The target was the Obg domain of human mitochondrial ribosome-associated GTPase 2.

Target sequence: RYFVDYRRVLVCGGNGGAGASCFHSEPRKEFGGPDGGDGGNGGHVILRVDQQVKSLSSVLSRYQGFSGEDGGSKNCFGRSGAVLYIRVPVGTLVKEGGRVVADLSCVGDEYIAALGGAGGKGNRFFLANNNRAPVTCTPGQPGQQRVLHLELKTV

Starting minibinder sequence: PPLSEEEVNEIANRIWAKVIEVAEEKGISVEEAYDEFVDLALKKGISGTLRELKKHLDELLKEFQ

The two are predicted to dock like this:
Amino acid sequence: RYFVDYRRVLVCGGNGGAGASCFHSEPRKEFGGPDGGDGGNGGHVILRVDQQVKSLSSVLSRYQGFSGEDGGSKNCFGRSGAVLYIRVPVGTLVKEGGRVVADLSCVGDEYIAALGGAGGKGNRFFLANNNRAPVTCTPGQPGQQRVLHLELKTV
Amino acid sequence: PPLSEEEVNEIANRIWAKVIEVAEEKGISVEEAYDEFVDLALKKGISGTLRELKKHLDELLKEFQ
């Protein structure tokens, strides 16, 4: 395997899940409230320094974080996406837009490469005195997209 | 030492919530607001590592407008 001391990486956080629009009323009941739950947050993408990683050769050109799950009825919230960890060597510089945004010089150092998107709100969130049966729910937010330049410092 | 996944999520979610709030207040994109947050931290000499952000997060979020 070849030694690699530079990578350009497209990192995308996970998308948030959508909120649900649901009601718990039976057809003939006058009262029933909104019971749609929120979507889960998208997973974050994190760089983590690992002493056993010696070069950037294992780093791919693109990473996609895990999506959050949609919300459900009966106030069921969607699960958030898991964090995606990318292992990098000690001494990795993180650059974005021509500037150094982090210097990963210590074992166990971490950097948020891309944030996951917020989950959407279920219709129960919009319950108000002037709207006792809201149908509104919101979509999940997209995850952050970033282009990062990883450079391995030399001794 | 590395942070637990729970700690990572807490920090990330706090940053994201504040960035979205600032973007809405200023009428700019979330991407522009995030870049402004990164610039604020760099100008204060705070490294982008989670270790350093955790130490200064409350201060950064209060100053970020």

All structures and outcomes were predicted computationally, and none was measured by experiment.

## Round 1

Leu42Ile + Leu50Ile left an about equally good binder in the prediction, so the starting design remained the incumbent. Binder Ile42 rested against target Arg99, which the leucine had only grazed. In helix 3, Ile50 preserved the backbone hydrogen bond to target Glu110 and the packing against Glu110 and Ile112, suggesting that either aliphatic side chain fitted there.

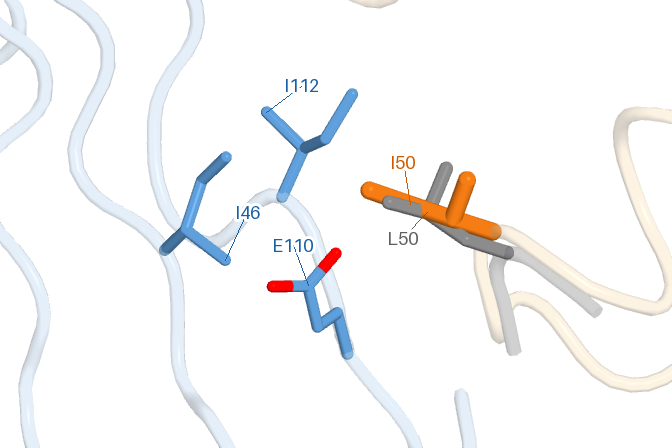
Leu50Ile is shown with the old side chain in gray, the new one in orange, and target Ile46, Glu110 and Ile112 in blue. In every panel, a dashed line is a polar contact in that particular model; a bond that most other predictions lack is treated as absent in the text.

## Round 2

The predicted effect of Pro2Gly + Glu5Val + Asn9Trp, judged against the incumbent, was a reduction in binding. Binder Gly2 gave up the proline's contact with target Arg48, and Val5 could not reproduce the glutamate's hydrogen bond to the target Val83 backbone. In helix 1, Trp9 covered target Asn41 through His44, but this added surface apparently did not offset the losses.

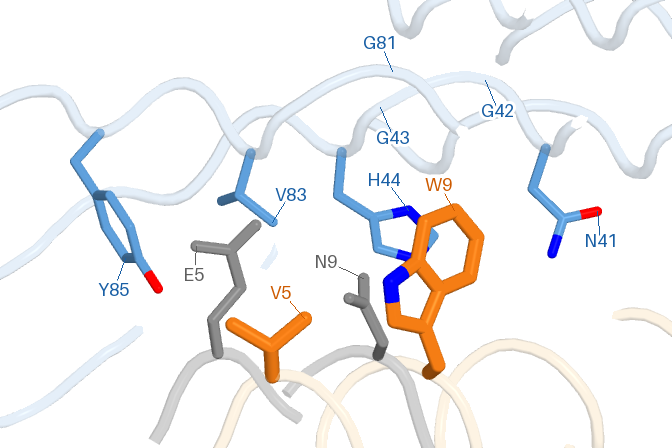
Asn9Trp and Glu5Val are shown with target Asn41, His44, Val83 and Tyr85.

## Round 3

After Leu3Arg + Glu5Trp + Tyr34Trp + Arg51Asn, computed binding deteriorated sharply. Binder Arg3 exchanged a backbone hydrogen bond to target Glu110 for a salt bridge, and both tryptophans found packing partners. However, binder Trp5 lacked the hydrogen bond to target Val83, and neutral Asn51 lost the salt bridge to target Asp109. These polar links may have mattered more than added bulk.

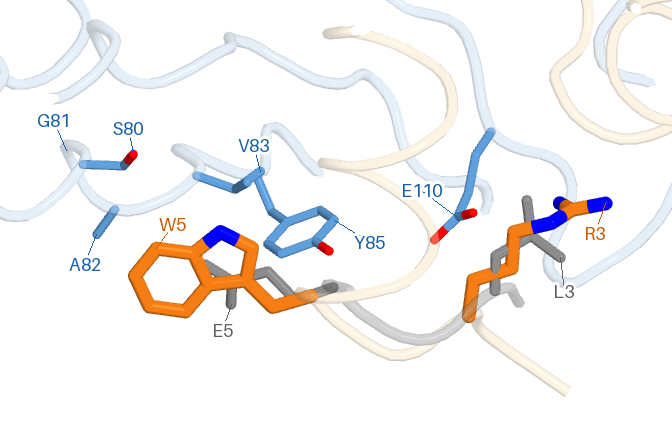
Glu5Trp and Leu3Arg are shown with target Ala82, Val83 and Glu110.

## Round 4

With Tyr34Gly + Asp39Glu + Gly48Leu + Leu50Ile, the binder was predicted to grip the target far less well. Gly34 removed the helix 2 ring that had lain against target Leu115 and Gln144. In the binder's loop, Leu48 reached target Tyr111 but lost the backbone hydrogen bond to Val101. Binder Glu39 and Ile50 retained their predecessors' contacts, making them less likely causes.

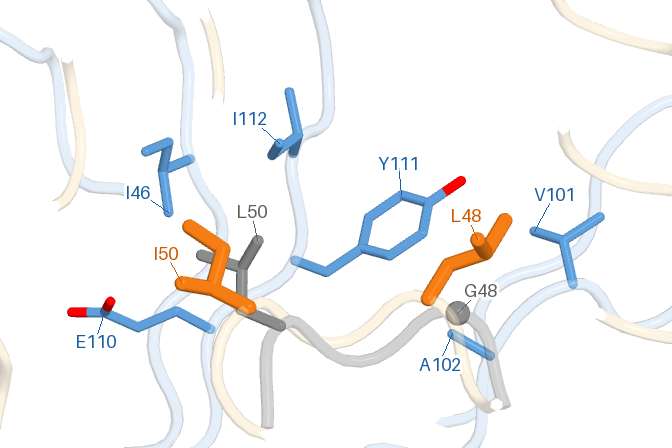
Leu50Ile and Gly48Leu are shown with target Val101, Glu110, Tyr111 and Ile112.

## Round 5

The modelled result for Asn13Gln + Val38Glu + Gly48Tyr was a probable large loss in affinity. Binder Gln13 lost the hydrogen bond to target His44, Tyr48 lost the backbone bond to target Val101, and the binder shifted position. Its Glu38 formed a salt bridge with target Arg146 but also approached Glu96, introducing possible repulsion where valine had been uncharged.

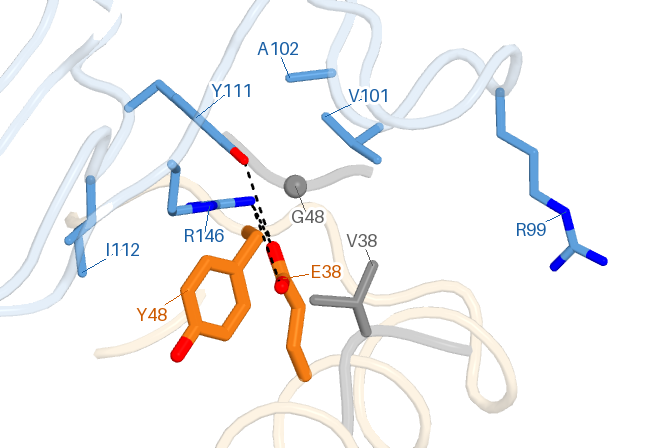
Gly48Tyr and Val38Glu are shown with target Val101, Tyr111 and Arg146.

## Round 6

Val8Lys + Asn9Val gave a slightly stronger predicted binder, which became the incumbent. Like the valine, binder Lys8 lay against target Ile46, and it added a hydrogen bond to Tyr85 and a salt bridge to Glu110. Binder Val9 settled onto target His44. The lysine's proximity to positively charged target Arg48, together with contacts lost near the binder's N-terminus, may have limited the gain.

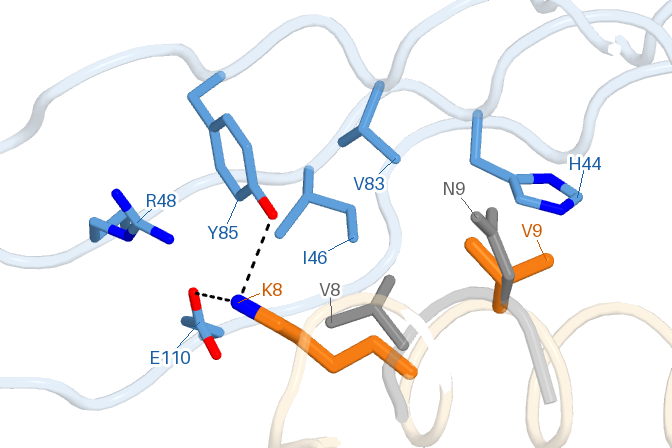
Val8Lys and Asn9Val are shown with target His44, Ile46, Arg48, Tyr85 and Glu110.

## Round 7

The computed effect of Val38Leu + Leu50Tyr + Arg51Tyr was a large reduction in binding. The binder could not be placed reliably, so no new contacts could explain the result. Larger side chains may have crowded the sites where binder Val38 had met target Val101 and binder Leu50 had met target Ile112, and tyrosine could not replace the arginine's salt bridge to target Asp109.

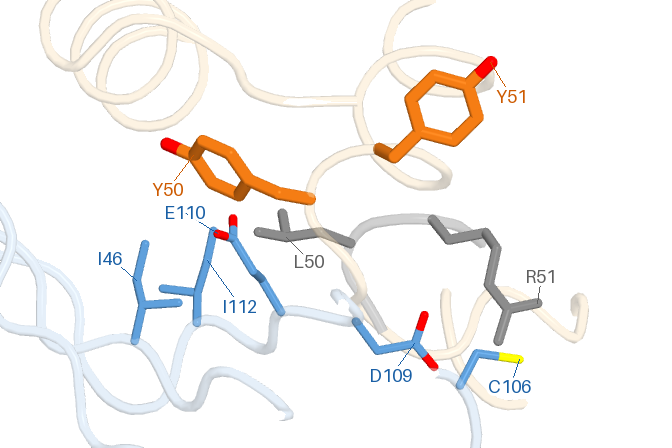
Leu50Tyr and Arg51Tyr are shown with target Ile46, Asp109, Glu110 and Ile112.

## Round 8

After Glu5Met + Thr49Ile, predicted binding fell below that of the incumbent. Binder Met5 touched target Val83 and Tyr85 but lacked the glutamate's hydrogen bond to the latter. In the binder's loop, Ile49 pressed against target Leu104 and Asp109, which threonine had only skimmed. Extra nonpolar contact seemed a poor exchange for hydrogen bonding, although neither mutation was tested alone.

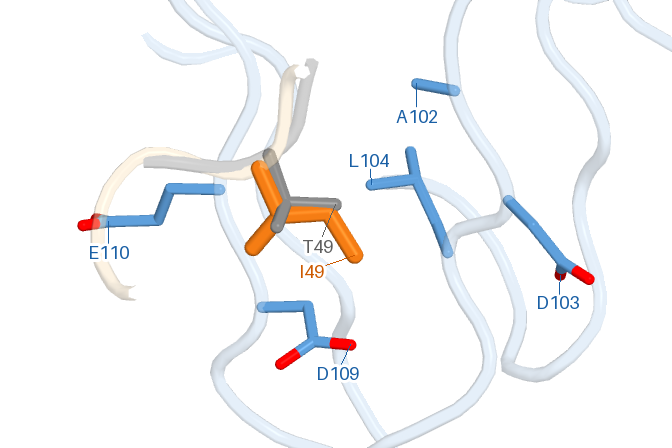
Thr49Ile is shown with target Asp103, Leu104 and Asp109.

## Round 9

With Lys8Val + Ile20Gln + Gly48Leu + Arg51Lys, the modelled grip weakened. Binder Val8 kept its contact with target Ile46 but surrendered the lysine's links to Tyr85 and Glu110, a plausible source of the decline. Binder Leu48 this time held the backbone bond to target Val101, Lys51 maintained the salt bridge to target Asp109, and Gln20 stayed at the margin of the interface.

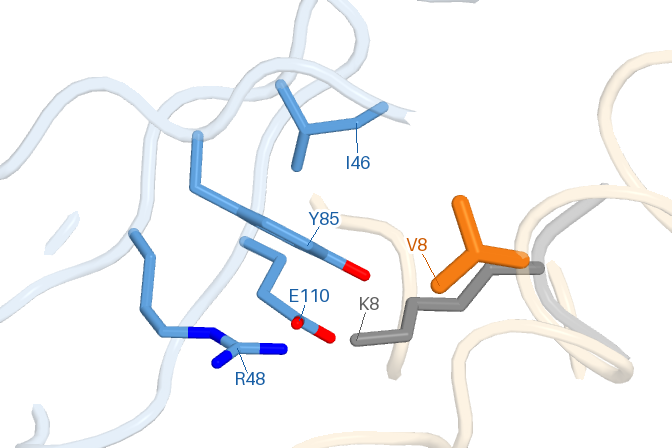
Lys8Val is shown with target Ile46, Arg48, Tyr85 and Glu110.

## Round 10

For Ile15Val + Val38Asp + Leu42Tyr + Arg51Gln, the prediction pointed to a large loss in affinity. Binder Asp38 paired with target Arg99 but gave up packing on Val101 and sat near negatively charged Glu96. Binder Gln51 traded the salt bridge to target Asp109 for hydrogen bonds to Gly108 and Glu110. Either exchange could have been costly, whereas contacts at binder positions 15 and 42 were unchanged.

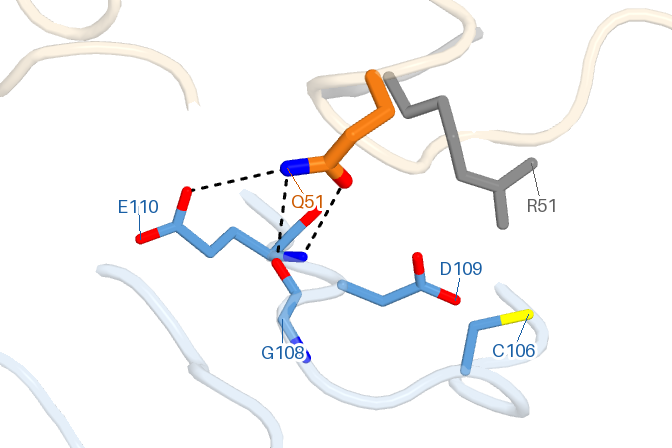
Arg51Gln is shown with target Gly108, Asp109 and Glu110.

## Round 11

Asn13Leu + Trp16Ser + Ile20Asn + Val38Tyr left a much weaker predicted binder, with no dependable model of the complex. Binder Leu13 could not supply the side-chain hydrogen bond to target His44, and Ser16 lacked the ring that had covered target Leu115 and Gln144. Tyrosine may also have been too large for binder position 38, but these explanations rested on the old contacts alone.

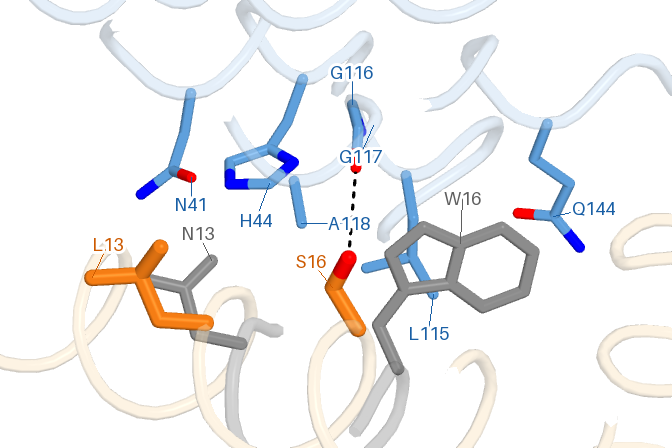
Trp16Ser and Asn13Leu are shown with target His44, Leu115, Gly116 and Gln144.

## Round 12

The predicted effect of Lys8Ile + Trp16Gln + Gly48Leu was an improvement, and all three mutations were carried forward. Binder Ile8 packed against target Ile46, Tyr85 and Glu110 without placing a positive charge beside Arg48. Binder Gln16 preserved the hydrogen bond to the target Gly116 backbone and added one to Asn41. Binder Leu48 reached target Tyr111 while keeping its backbone bond to Val101. Because Gly48Leu had also appeared in two rejected designs, its own contribution remained uncertain.

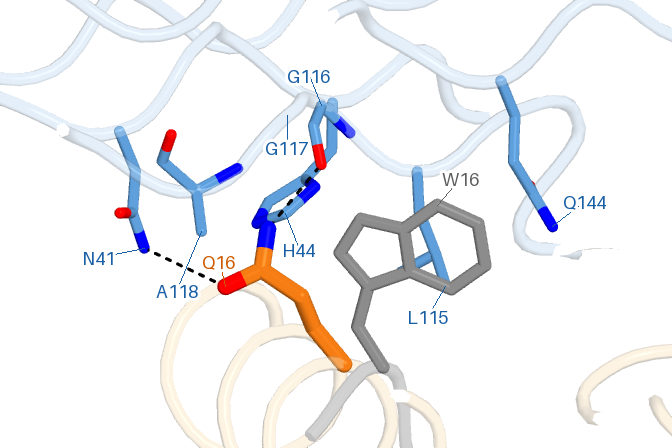
Trp16Gln is shown with target Asn41, Leu115, Gly116 and Ala118.

## Round 13

After Leu3Phe + Ile8Tyr + Arg51Lys, computed binding dropped far below that of the incumbent. Binder Phe3 lost the backbone hydrogen bonds to target Arg48 and Glu110. Binder Tyr8 still met target Ile46 and Tyr85 but touched Val83 in place of Glu110. Since Lys51 kept the binder's salt bridge to target Asp109, a poor fit of the two aromatic rings was the more apparent explanation.

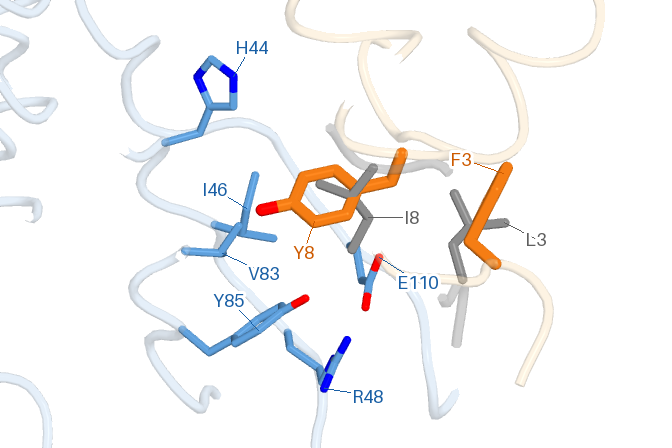
Ile8Tyr and Leu3Phe are shown with target Ile46, Arg48, Tyr85 and Glu110.

## Round 14

With Pro2Glu + Leu3Glu + Tyr34Thr, the binder was expected to hold the target less well. Binder Glu2 gained a salt bridge to target Arg48, but both new glutamates lay near target Glu110, probably repelling it, and Glu3 lost the leucine's backbone hydrogen bonds. Binder Thr34 hydrogen-bonded to target Gln144 but lacked the tyrosine's broad contact with Leu115, Gln144 and Arg146.

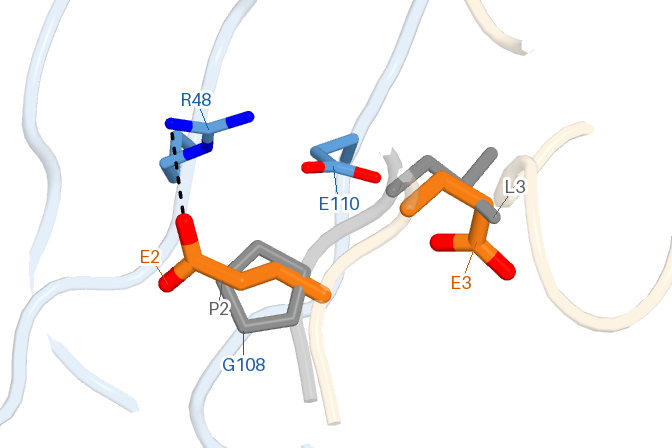
Pro2Glu and Leu3Glu are shown with target Arg48, Gly108 and Glu110.

## Round 15

The modelled result for Pro1Ser + Val9Asn + Gln16Arg + Glu31Gln was a probable gain in affinity, and this design became the incumbent. Binder Arg16 lost the hydrogen bond to target Asn41 but kept the one to Gly116 and lay along Gly117 and Ala118. A long hydrogen-bond donor may suit the exposed backbone of this glycine-rich loop. The other three residues made little or no target contact, although the gain could not be assigned to arginine alone.

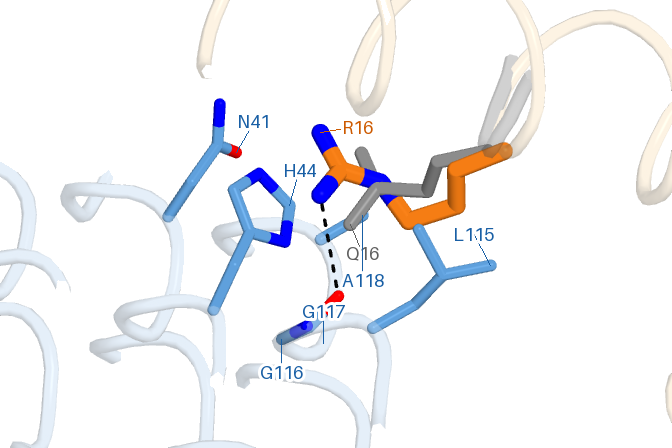
Gln16Arg is shown with target Asn41, Gly116, Gly117 and Ala118.

## Round 16

Asn13Glu + Leu48Pro produced a weaker predicted binder and was not retained. Binder Glu13 hydrogen-bonded to target Asn41 instead of His44. Binder Pro48 still touched target Tyr111, but the backbone hydrogen bond to Val101 disappeared, consistent with proline's restricted geometry and lack of an amide hydrogen.

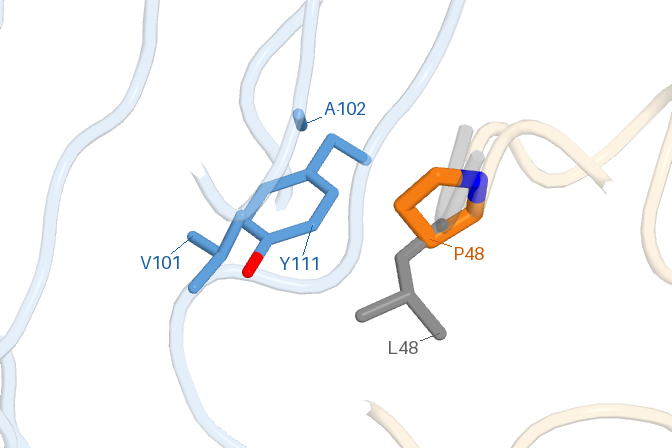
Leu48Pro is shown with target Val101, Ala102 and Tyr111.

## Final design and target preferences

The best design came from round 15 and was predicted to bind far better than the start, from which it differed by Pro1Ser + Val8Ile + Trp16Arg + Glu31Gln + Gly48Leu.

Final sequence: SPLSEEEINEIANRIRAKVIEVAEEKGISVQEAYDEFVDLALKKGISLTLRELKKHLDELLKEFQ

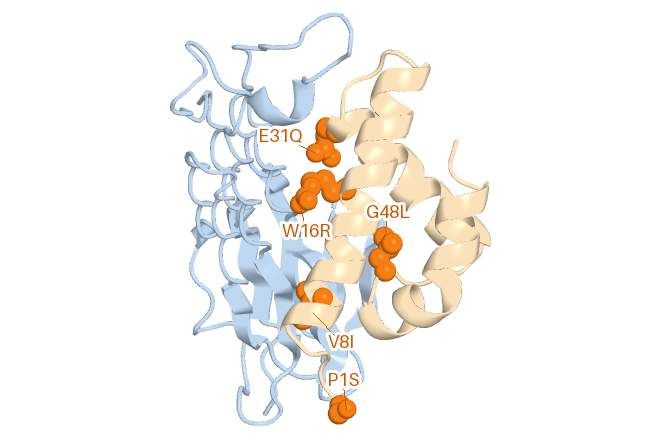
The final complex is shown with the target in pale blue, the binder in pale orange, and side chains that differ from the start as orange spheres.

The predictions favored a binder anchored by backbone hydrogen bonds from positions 48 and 50 to target Val101 and Glu110, with leucines there covering target Tyr111 and Ile112, and binder Arg51 paired with target Asp109. At the binder's N-terminus, they favored Pro2 against target Arg48 and the Leu3 backbone bonded to target Arg48 and Glu110.

In helix 1, the preferred residues were Glu5 bonding near target Val83, aliphatic Ile8 against target Ile46 and Tyr85, Asn13 bonding to target His44, and a long donor such as Arg16 at target Gly116. In helix 2, they were Tyr34 across target Leu115 and Gln144, a small nonpolar residue at 38, and an acid at 39 facing target Arg99.

The predictions disfavored acids near target Glu96 or Glu110 when introduced at binder positions 2, 3 or 38. They also disfavored added bulk at binder position 38, aromatic rings at 3, 8, 48 or 50, proline at 48, and replacement of Asn13, Tyr34 or Arg51. Because mutations always came in combination, each of these preferences remained an inference.